A tryptophan set in a loop, among acidic and polar neighbours, is the most distinctive residue of this site on a cupin domain-containing protein from Flavobacteriaceae. The binder is an antibody Fv. The binding outcomes reported here, like the structures behind them, come from computational prediction and have not been measured.

Target sequence, possibly one domain of the protein: MKVYNFWRPIVISLIILLLFSCKSKNETKPTITTLLETSESWNGNQLPNYLKGKPEVTILKVVIPSKTKLAIHKHSVINAAVVLKGELSVITEQKDTLHIKTGDAFTEVVDTWHYGINNGNVPAELIVFYAGVEGVPNTTAKQVE

Starting design: VH: EVQLQQSGAELVKPGASVKLSCTASGFTLRISNIHWVKQRPEQGLEWIGRIINMINKAKYDPKFQGKATITADTSSNTAYLQLSSLTSEDTAVYYCARAERKNYWGQGTTLTVSS VL: DIVLTQSQKFMSTSVGDRVSVTCKASQNVDNYFAWYQQKPGQSPKALIYSATYRSSGVPDRFTGSGSGTDFTLTISNVQSEDLAEYFCQQSSSNVFTFGGGTKLEIK

The two are predicted to dock like this:
């Protein structure tokens, strides 16, 4: 009885070591995954050339509550985003519609009126990058008449 | 390694339809556009259209409207070209291709329409 | 559709020569322009993108020039393996188009 108790801890320890060894072997290498590589906005329109001038890079974290529709706006500069959490739909006035979720990346439409809507049950969180120029606004709200 | 593997040669009768496939490896279709190009014997390249996979929307040259239907299945990483109401004018090699900068062409699929 | 015209359908040259293949667009395409090479029995291969940039693995003897409506592919020091048909292509509009092609023969 006492002899069997001494062997049990040793067997359990060996099993745990084998599991750790198997899990950790593949995590030491860097990996690269292409999320986006394009010359077009998400609806297939050609992106404009980069604007000339003194650069002004902007990165935003945008949080859009569940069941929230954003105001219609447009961008005069190339911009891209990655969804960190949740889901979002992006809709142009021409009714082109993008559906995106966690891990998705996209280039936004340029000089095109659009809005985002979160019809999901959790907040949507995005990182947004603007390739901007000093003196040029990244975003223009649509004037309501 | 980026590859576009196209389906094998087809011999079909006039009036039939055919569905050609193009399977991508080494990249994800969702973030790429696949173009379809026609080349008749001893002739140049004709752009048929493309699919914008992010929104599942196809665009066509007007002369292929009603002839060609471009679709994709992102779960199988495969794009499709369906051609309807086949005639001898549809006898050609059909290529699928990835976008210009990261350009890659499939090996082509020979379609023969013969009675 | 934007029409691309390659006015020379056939060209003949010798190894070591310099040749220029031209392409004219029916309207401004800025630099949304590419050149393709198709060797006999092969799929097309990209040579030049954005009018002037060589695709990966393309020899330095291939140069693209032009913008807007007038474009040129120049092959310096022509080699026997350059026997091919050369196509221009525009991607400025939602409807892409190709030029009619220029067949280069090596004598």
């Amino acid at each position: 009885m006492k002899v069997y108790n001494f062997w049990r801890p040793i067997v359990i320890s060996l099993i745990i070591l084998l599991l750790f060894s198997c899990k950790s072997k593949n995590e030491t290498k860097p990996t690269i995954t292409t999320l986006l590589e394009t010359s077009e906005s998400w609806n297939g329109n050609q992106l404009p050339n980069y604007l000339k001038g003194k650069p002004e890079v902007t990165i935003l974290k945008v949080v859009i509550p569940s069941k929230t529709k954003l105001a219609i706006h447009k961008h005069s500069v190339i911009n891209a985003a990655v969804v960190l959490k949740g889901e979002l739909s992006v809709i142009t006035e021409q009714k082109d519609t993008l559906h995106i979720k966690t891990g998705d990346a996209f280039t936004e439409v340029v000089d095109t009126w659009h809005y985002g809507i979160n019809n999901g049950n959790v907040p949507a969180e995005l990182i947004v990058f603007y390739a901007g120029v000093e003196g040029v606004p990244n975003t223009t709200a649509k004037q309501v008449e | 390694e980026v590859q576009l593997q196209q389906s094998g040669a087809e011999l079909v009768k006039p009036g039939a339809s055919v569905k050609l496939s193009c399977t991508a490896s080494g990249f994800t279709l969702r973030i790429s556009n696949i173009h379809w190009v026609k080349q008749r014997p001893e002739q140049g390249l004709e752009w048929i259209g493309r699919i914008i996979n992010m929104i599942n929307k196809a665009k066509y040259d007007p002369k292929f409207q009603g002839k060609a239907t471009i679709t994709a299945d992102t779960s199988s990483n495969t794009a499709y070209l369906q051609l309807s109401s086949l005639t001898s004018e549809d006898t050609a090699v059909y290529y699928c291709a990835r976008a210009e900068r990261k350009n890659y062409w499939g090996q082509g699929t020979t379609l023969t329409v013969s009675s | 559709d934007i029409v691309l015209t390659q006015s020379q359908k056939f060209m003949s040259t010798s190894v070591g020569d310099r040749v220029s293949v031209t392409c004219k667009a029916s309207q401004n395409v800025d630099n949304y322009f590419a050149w393709y090479q198709q060797k006999p029995g092969q799929s097309p291969k990209a040579l030049i993108y954005s009018a002037t940039y060589r695709s990966s693995g393309v020899p330095d003897r291939f140069t693209g020039s032009g913008s807007g409506t007038d474009f040129t592919l120049t092959i310096s020091n022509v080699q026997s393996e350059d026997l091919a048909e050369y196509f221009c292509q525009q991607s400025s509009s939602n409807v892409f188009t190709f030029g009619g092609g220029t067949k280069l023969e090596i004598k």

Numbering runs sequentially along each chain and follows no antibody scheme. Binder residues are marked VH or VL, and unmarked residues belong to the target. The tryptophan is W42, in a loop region that also carries E37, E40, N43, G44 and Q46. Strands supply D96, L98, D104, A105 and F106.

In the starting model, VH I52, VH M54 and VH I55 of CDR-H2 lie against W42, N43, G44, L98 and F106. Salt bridges join VH R30 to D104, VH R50 to E40, VH K57 to D96 and VH K102 to E37. VH N33 hydrogen-bonds to E40, and VL Y32 rests on Q46. This design is the initial baseline, and each candidate is built on and compared with the best design so far.

The first candidate makes three VH swaps: I to Y at position 31, R to H at position 50 and I to N at position 55. Predicted binding is much weaker. No reliable pose emerges, so only the old contacts offer clues. Histidine is shorter than VH R50 and mostly neutral, making it a poor substitute in the salt bridge to E40, while asparagine brings a polar group to W42 and L98. Either change could contribute, as could added bulk at VH 31, which only grazes the target at the start.

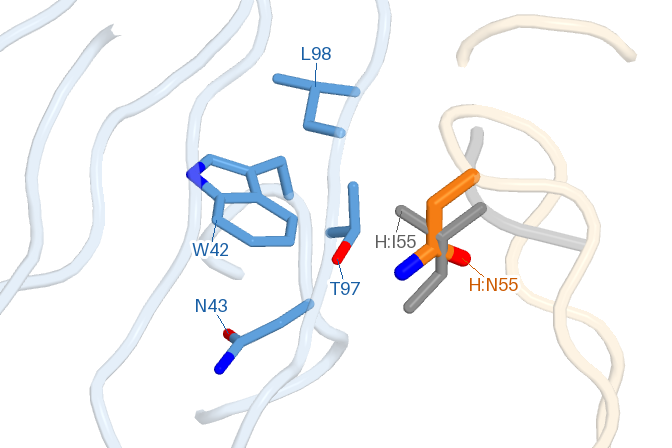
The I to N swap at VH position 55 near W42, N43, T97 and L98, with the old side chain gray, the new one orange and target residues blue. Throughout, dashed lines are the polar contacts of just the one model drawn; some don't hold up in repeat predictions, and the text doesn't count them.

Three VL swaps follow, Y to N at position 53, N to D at position 94 and F to W at position 96, and predicted binding is essentially unchanged. Of the original residues, only VL N94 reaches the target, brushing G44 and N45, and none of the replacements makes a lasting contact. Elsewhere, VL Y32 loses its hydrogen bond to the L47 backbone, and VH E100 sits near the like-charged E40. The baseline stays.

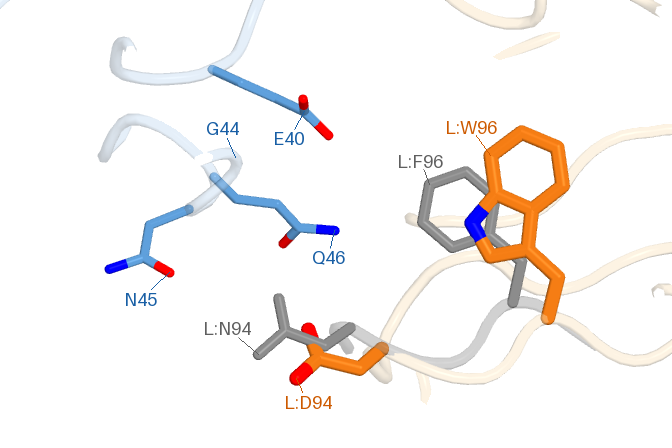
The VL swaps N to D at position 94 and F to W at position 96, shown with E40, G44, N45 and Q46.

With M to R at VH position 54 and E to L at VH position 100, the design comes out behind in the prediction. VH M54 lies on L98 and F106 in the baseline, whereas VH E100, in CDR-H3, has no stable partner. Trading methionine for a charged residue may disturb that nonpolar contact in this setting, but the candidate has no dependable pose to show it.

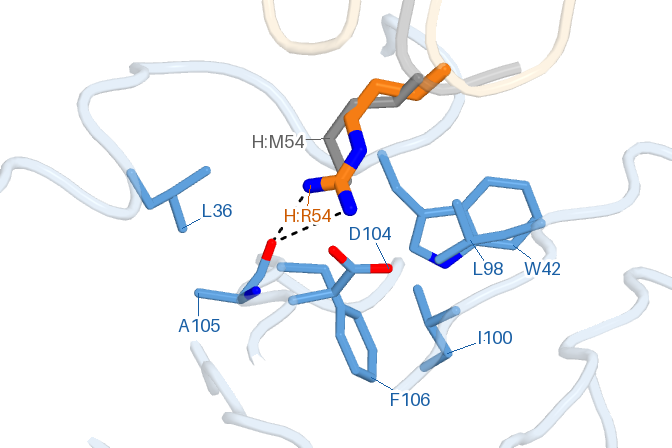
The M to R swap at VH position 54, surrounded by W42, L98, D104, A105 and F106.

The next candidate pairs R to A at VH position 50 with R to D at VH position 101. The modelled interface deteriorates, and its arrangement is uncertain. Alanine can neither pair with E40 nor donate a side-chain hydrogen bond to the G44 backbone. At VH 101, a negative charge replaces a positive one close to E37. Both swaps plausibly make the binder less suited to this acidic loop.

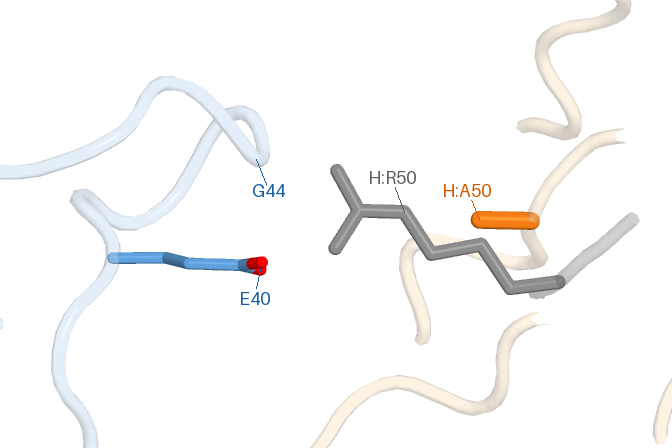
The R to A swap at VH position 50, with E40 and G44.

Swapping I to H at VH position 52 and K to Y at VH position 102 gives a design predicted to bind far more weakly. In the baseline, VH I52 fits against N43 and G44, and VH K102 both lies along E37 and pairs with its charge. Tyrosine cannot keep that salt bridge, and a polar ring may fit poorly in place of the isoleucine. With no credible pose, the two effects cannot be separated.

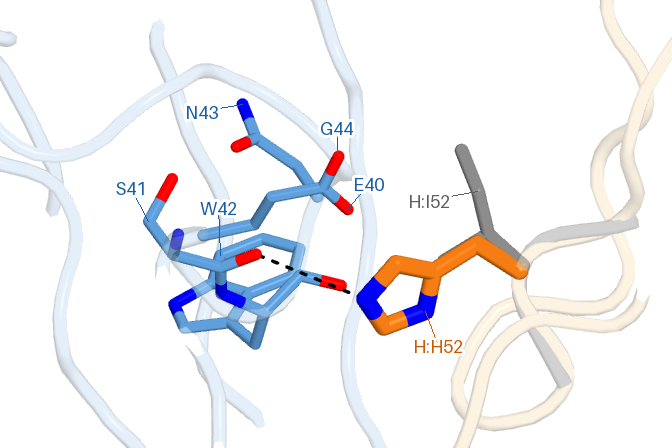
The I to H swap at VH position 52, beside W42, N43 and G44.

Predicted binding is also reduced by I to T at VH position 55 together with S to T at VL position 92. VH T55 still meets W42 but gives up the isoleucine's contacts with N43 and L98, and nearby VH K57 loses its salt bridge to D96. A light touch on Q46 from VL 92 also disappears. The likeliest reading is that threonine, though branched like isoleucine, is too small and polar to span W42 and L98.

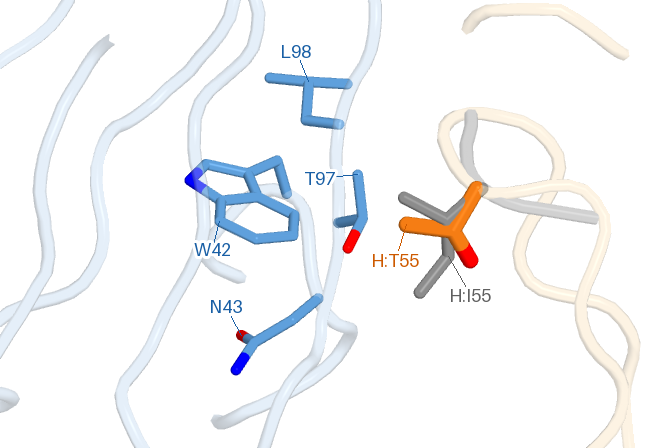
The I to T swap at VH position 55, with W42, N43, T97 and L98.

Another candidate introduces S to D at VH position 32 and N to D at VH position 56, and it comes out about level in the prediction. Neither position engages the target before or after, which may be why extra negative charge is tolerated. VH K102 gains a hydrogen bond to the E37 backbone, while VH R30 loses one to the H99 backbone. The swaps are not kept.

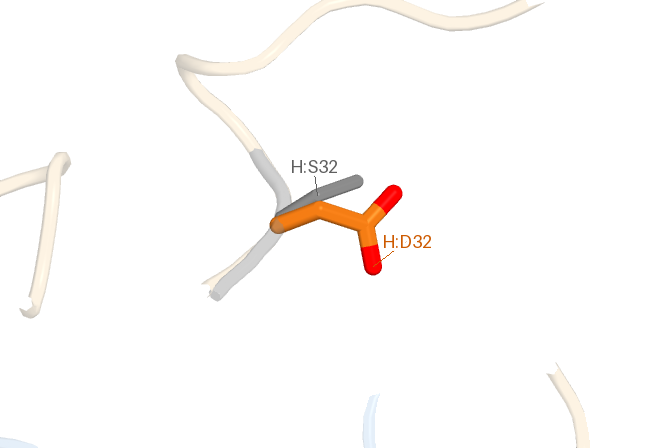
The S to D swap at VH position 32, with no target residue near enough to be drawn.

When I to D at VH position 55 accompanies K to R at VH position 57, the modelled interface deteriorates sharply. No trustworthy pose remains. Arginine preserves the charge that pairs with D96, so suspicion falls mainly on the aspartate, which would place a carboxylate against W42 and L98 and near the acidic D96.

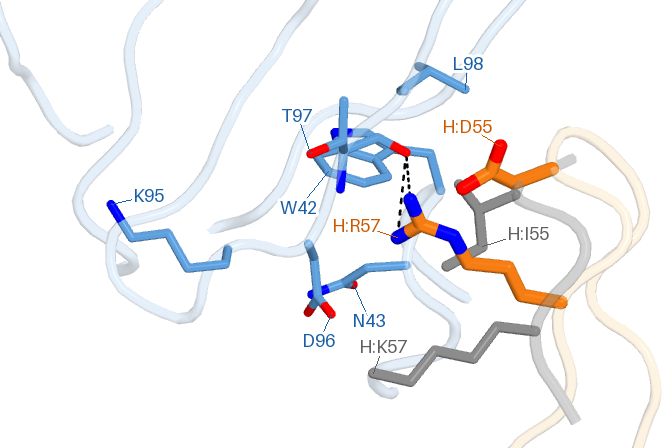
The VH swaps I to D at position 55 and K to R at position 57, shown with W42, N43, D96 and L98.

A candidate with I to F at VH position 31, Y to L at VL position 32 and S to L at VL position 91 leaves predicted binding about the same. VH F31 only skims L35 and A105. VL L32 still rests on Q46 but lacks the tyrosine's hydrogen bond to L47, and the backbone hydrogen bond from VL 91 to Q46 is gone. VH E100 again lies near E40. These VL hydrogen bonds appear dispensable here, and the starting design remains the baseline.

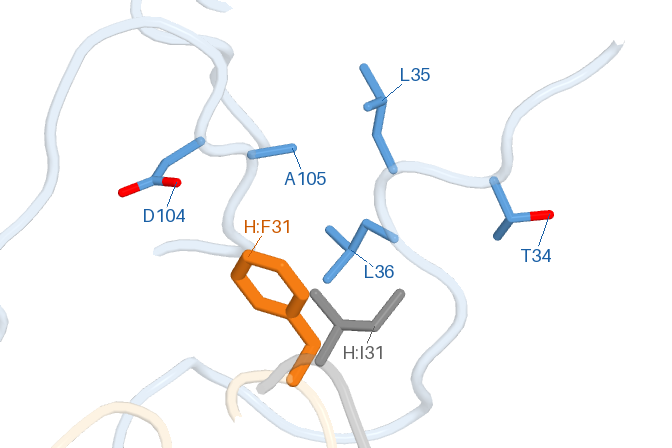
The I to F swap at VH position 31, near L35, L36, D104 and A105.

The next combination is A to L at VH position 99, E to L at VH position 100 and F to W at VL position 96. Predicted binding is improved. VH L100 settles against E40 and Q46, where the glutamate had no lasting contact. VL W96 lightly touches the same residues, and VH L99 stays clear of the target. Leucine at VH 100 plausibly covers the aliphatic parts of E40 and Q46 while removing a like charge, although its earlier appearance in a weaker candidate suggests that context matters. The gain comes despite VH R30 losing its hydrogen bond to H99, VH M54 leaving F106 and VH K102 lying less closely on E37. All three swaps enter the new baseline.

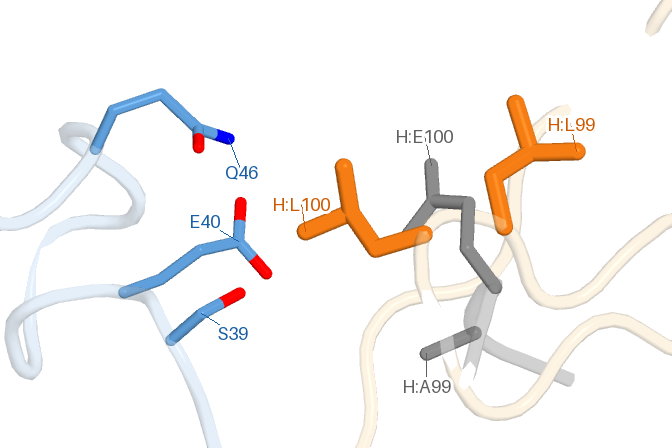
The VH swaps E to L at position 100 and A to L at position 99, with S39, E40 and Q46.

On this background, M to R at VH position 54 with S to Q at VL position 55 is predicted to bind more tightly. The methionine lies on W42 and L98. The arginine keeps L98, probably through its long aliphatic stem, and adds a hydrogen bond to the A105 backbone. VH K102 again lies along E37 and also hydrogen-bonds to its backbone. VL 55 is away from the target in both forms, making VH R54 the likelier contributor. Yet VH R54 with VH L100 came out behind earlier, so any benefit seems to depend on the accompanying swaps, in a way the contacts do not explain. Both swaps are carried forward.

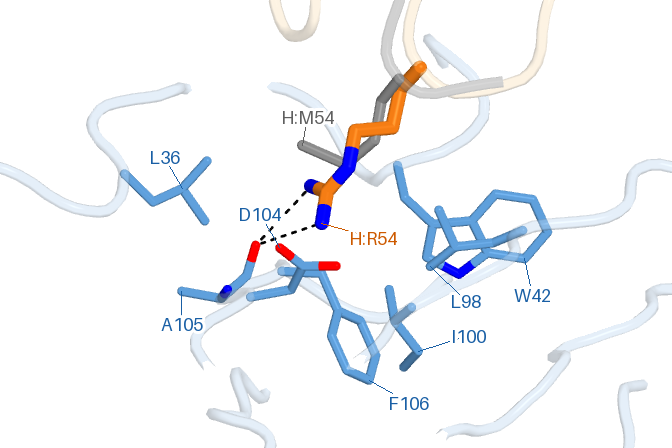
The M to R swap at VH position 54, shown with W42, L98, A105 and F106.

Predicted binding holds roughly steady after I to V at VH position 31 and S to T at VL position 91. Valine loses a marginal contact with L35, and threonine grazes Q46 just as serine does. Both positions seem peripheral, and the baseline is retained.

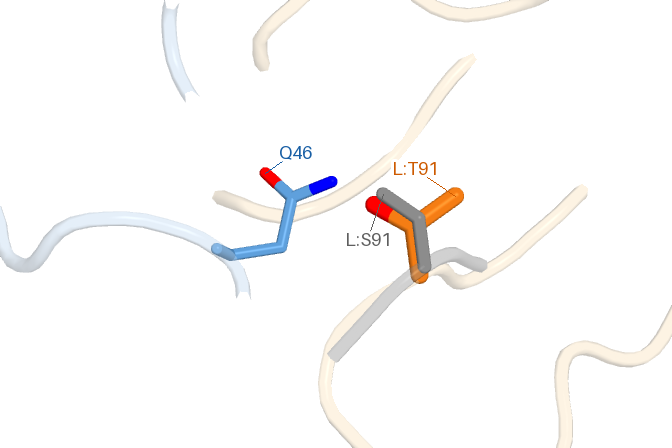
The S to T swap at VL position 91, next to Q46.

Combining N to Y at VH position 33 with I to V at VH position 55 puts the design far behind in the prediction, with no well-defined pose. In this baseline, VH N33 hydrogen-bonds to E40, and VH I55 touches W42, N43, D96, T97 and L98. Tyrosine may be too large for the asparagine's place, and valine may fill its pocket less completely than isoleucine.

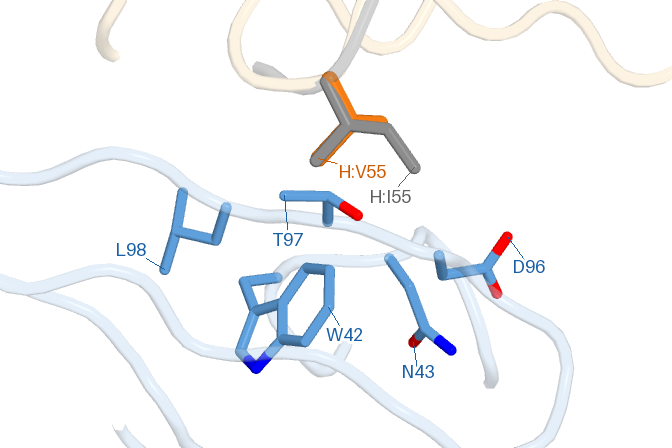
The I to V swap at VH position 55, among W42, N43, D96, T97 and L98.

With R to Y at VH position 30 and N to Y at VH position 33, predicted binding is again much weaker and the pose unresolved. VH R30 is by now only in slight contact with D104, so it has little to lose directly. The shared swap at VH 33 points to crowding near E40 or loss of the hydrogen bond, although it is not tested alone.

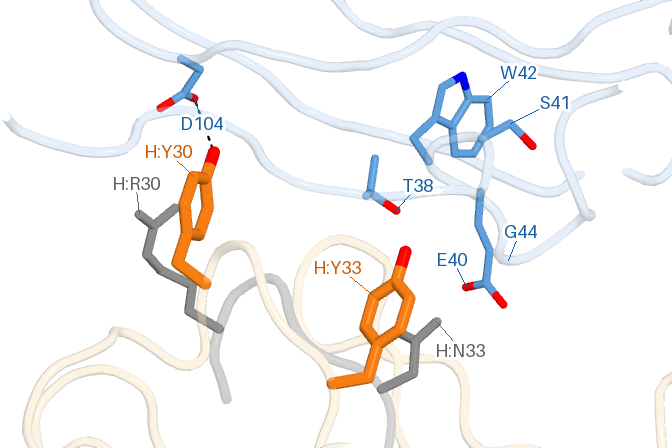
The VH swaps N to Y at position 33 and R to Y at position 30, with E40, W42, G44 and D104.

A further candidate carries R to G at VH position 101 and N to W at VL position 94, and predicted binding is greatly reduced. VH R101 forms a salt bridge with E37 in the baseline, and glycine removes that charge and may loosen CDR-H3. Tryptophan adds considerable bulk where VL N94 just reaches N45. No convincing pose is available to distinguish these explanations.

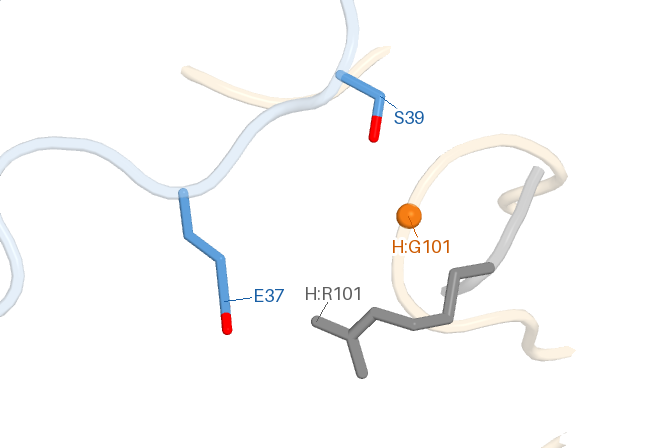
The R to G swap at VH position 101, near E37 and S39.

The best design overall carries five swaps: in VH, M to R at position 54, A to L at position 99 and E to L at position 100; in VL, S to Q at position 55 and F to W at position 96. It comes out far ahead of the start in the prediction, with moderate confidence in the modelled interface.

Final design: VH: EVQLQQSGAELVKPGASVKLSCTASGFTLRISNIHWVKQRPEQGLEWIGRIINRINKAKYDPKFQGKATITADTSSNTAYLQLSSLTSEDTAVYYCARLLRKNYWGQGTTLTVSS VL: DIVLTQSQKFMSTSVGDRVSVTCKASQNVDNYFAWYQQKPGQSPKALIYSATYRQSGVPDRFTGSGSGTDFTLTISNVQSEDLAEYFCQQSSSNVWTFGGGTKLEIK

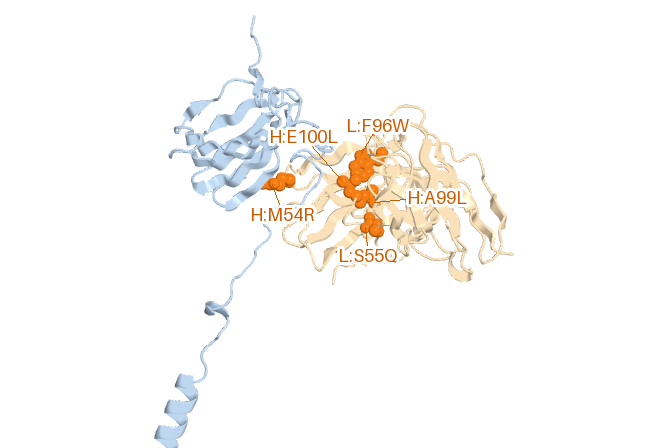
The whole final complex, with the target pale blue, the binder pale orange and side chains that differ from the start as orange spheres.

For this target, the predictions favor a nonpolar core flanked by positive charge, with the caveat that every swap was assessed alongside others. Isoleucine suits VH 55, against W42 and L98, and VH 52, against N43 and G44. The acidic residues call for basic partners: VH R101 and VH K102 at E37, and VH K57 at D96. The favored design also keeps a small hydrogen-bonding residue at VH 33 for E40 and arginine at VH 50 for the G44 backbone. Leucine at VH 100 covers E40 and Q46, and arginine at VH 54 reaches past L98 to the A105 backbone, both being favored in the company of the other retained swaps. VL N31 and VL Y32 add hydrogen bonds around L47 and N49, while VH 31 and VL 91 appear more forgiving. The predictions argue against smaller or polar residues at VH 55, a bulky ring at VH 33, and removing positive charge that faces the acidic loop.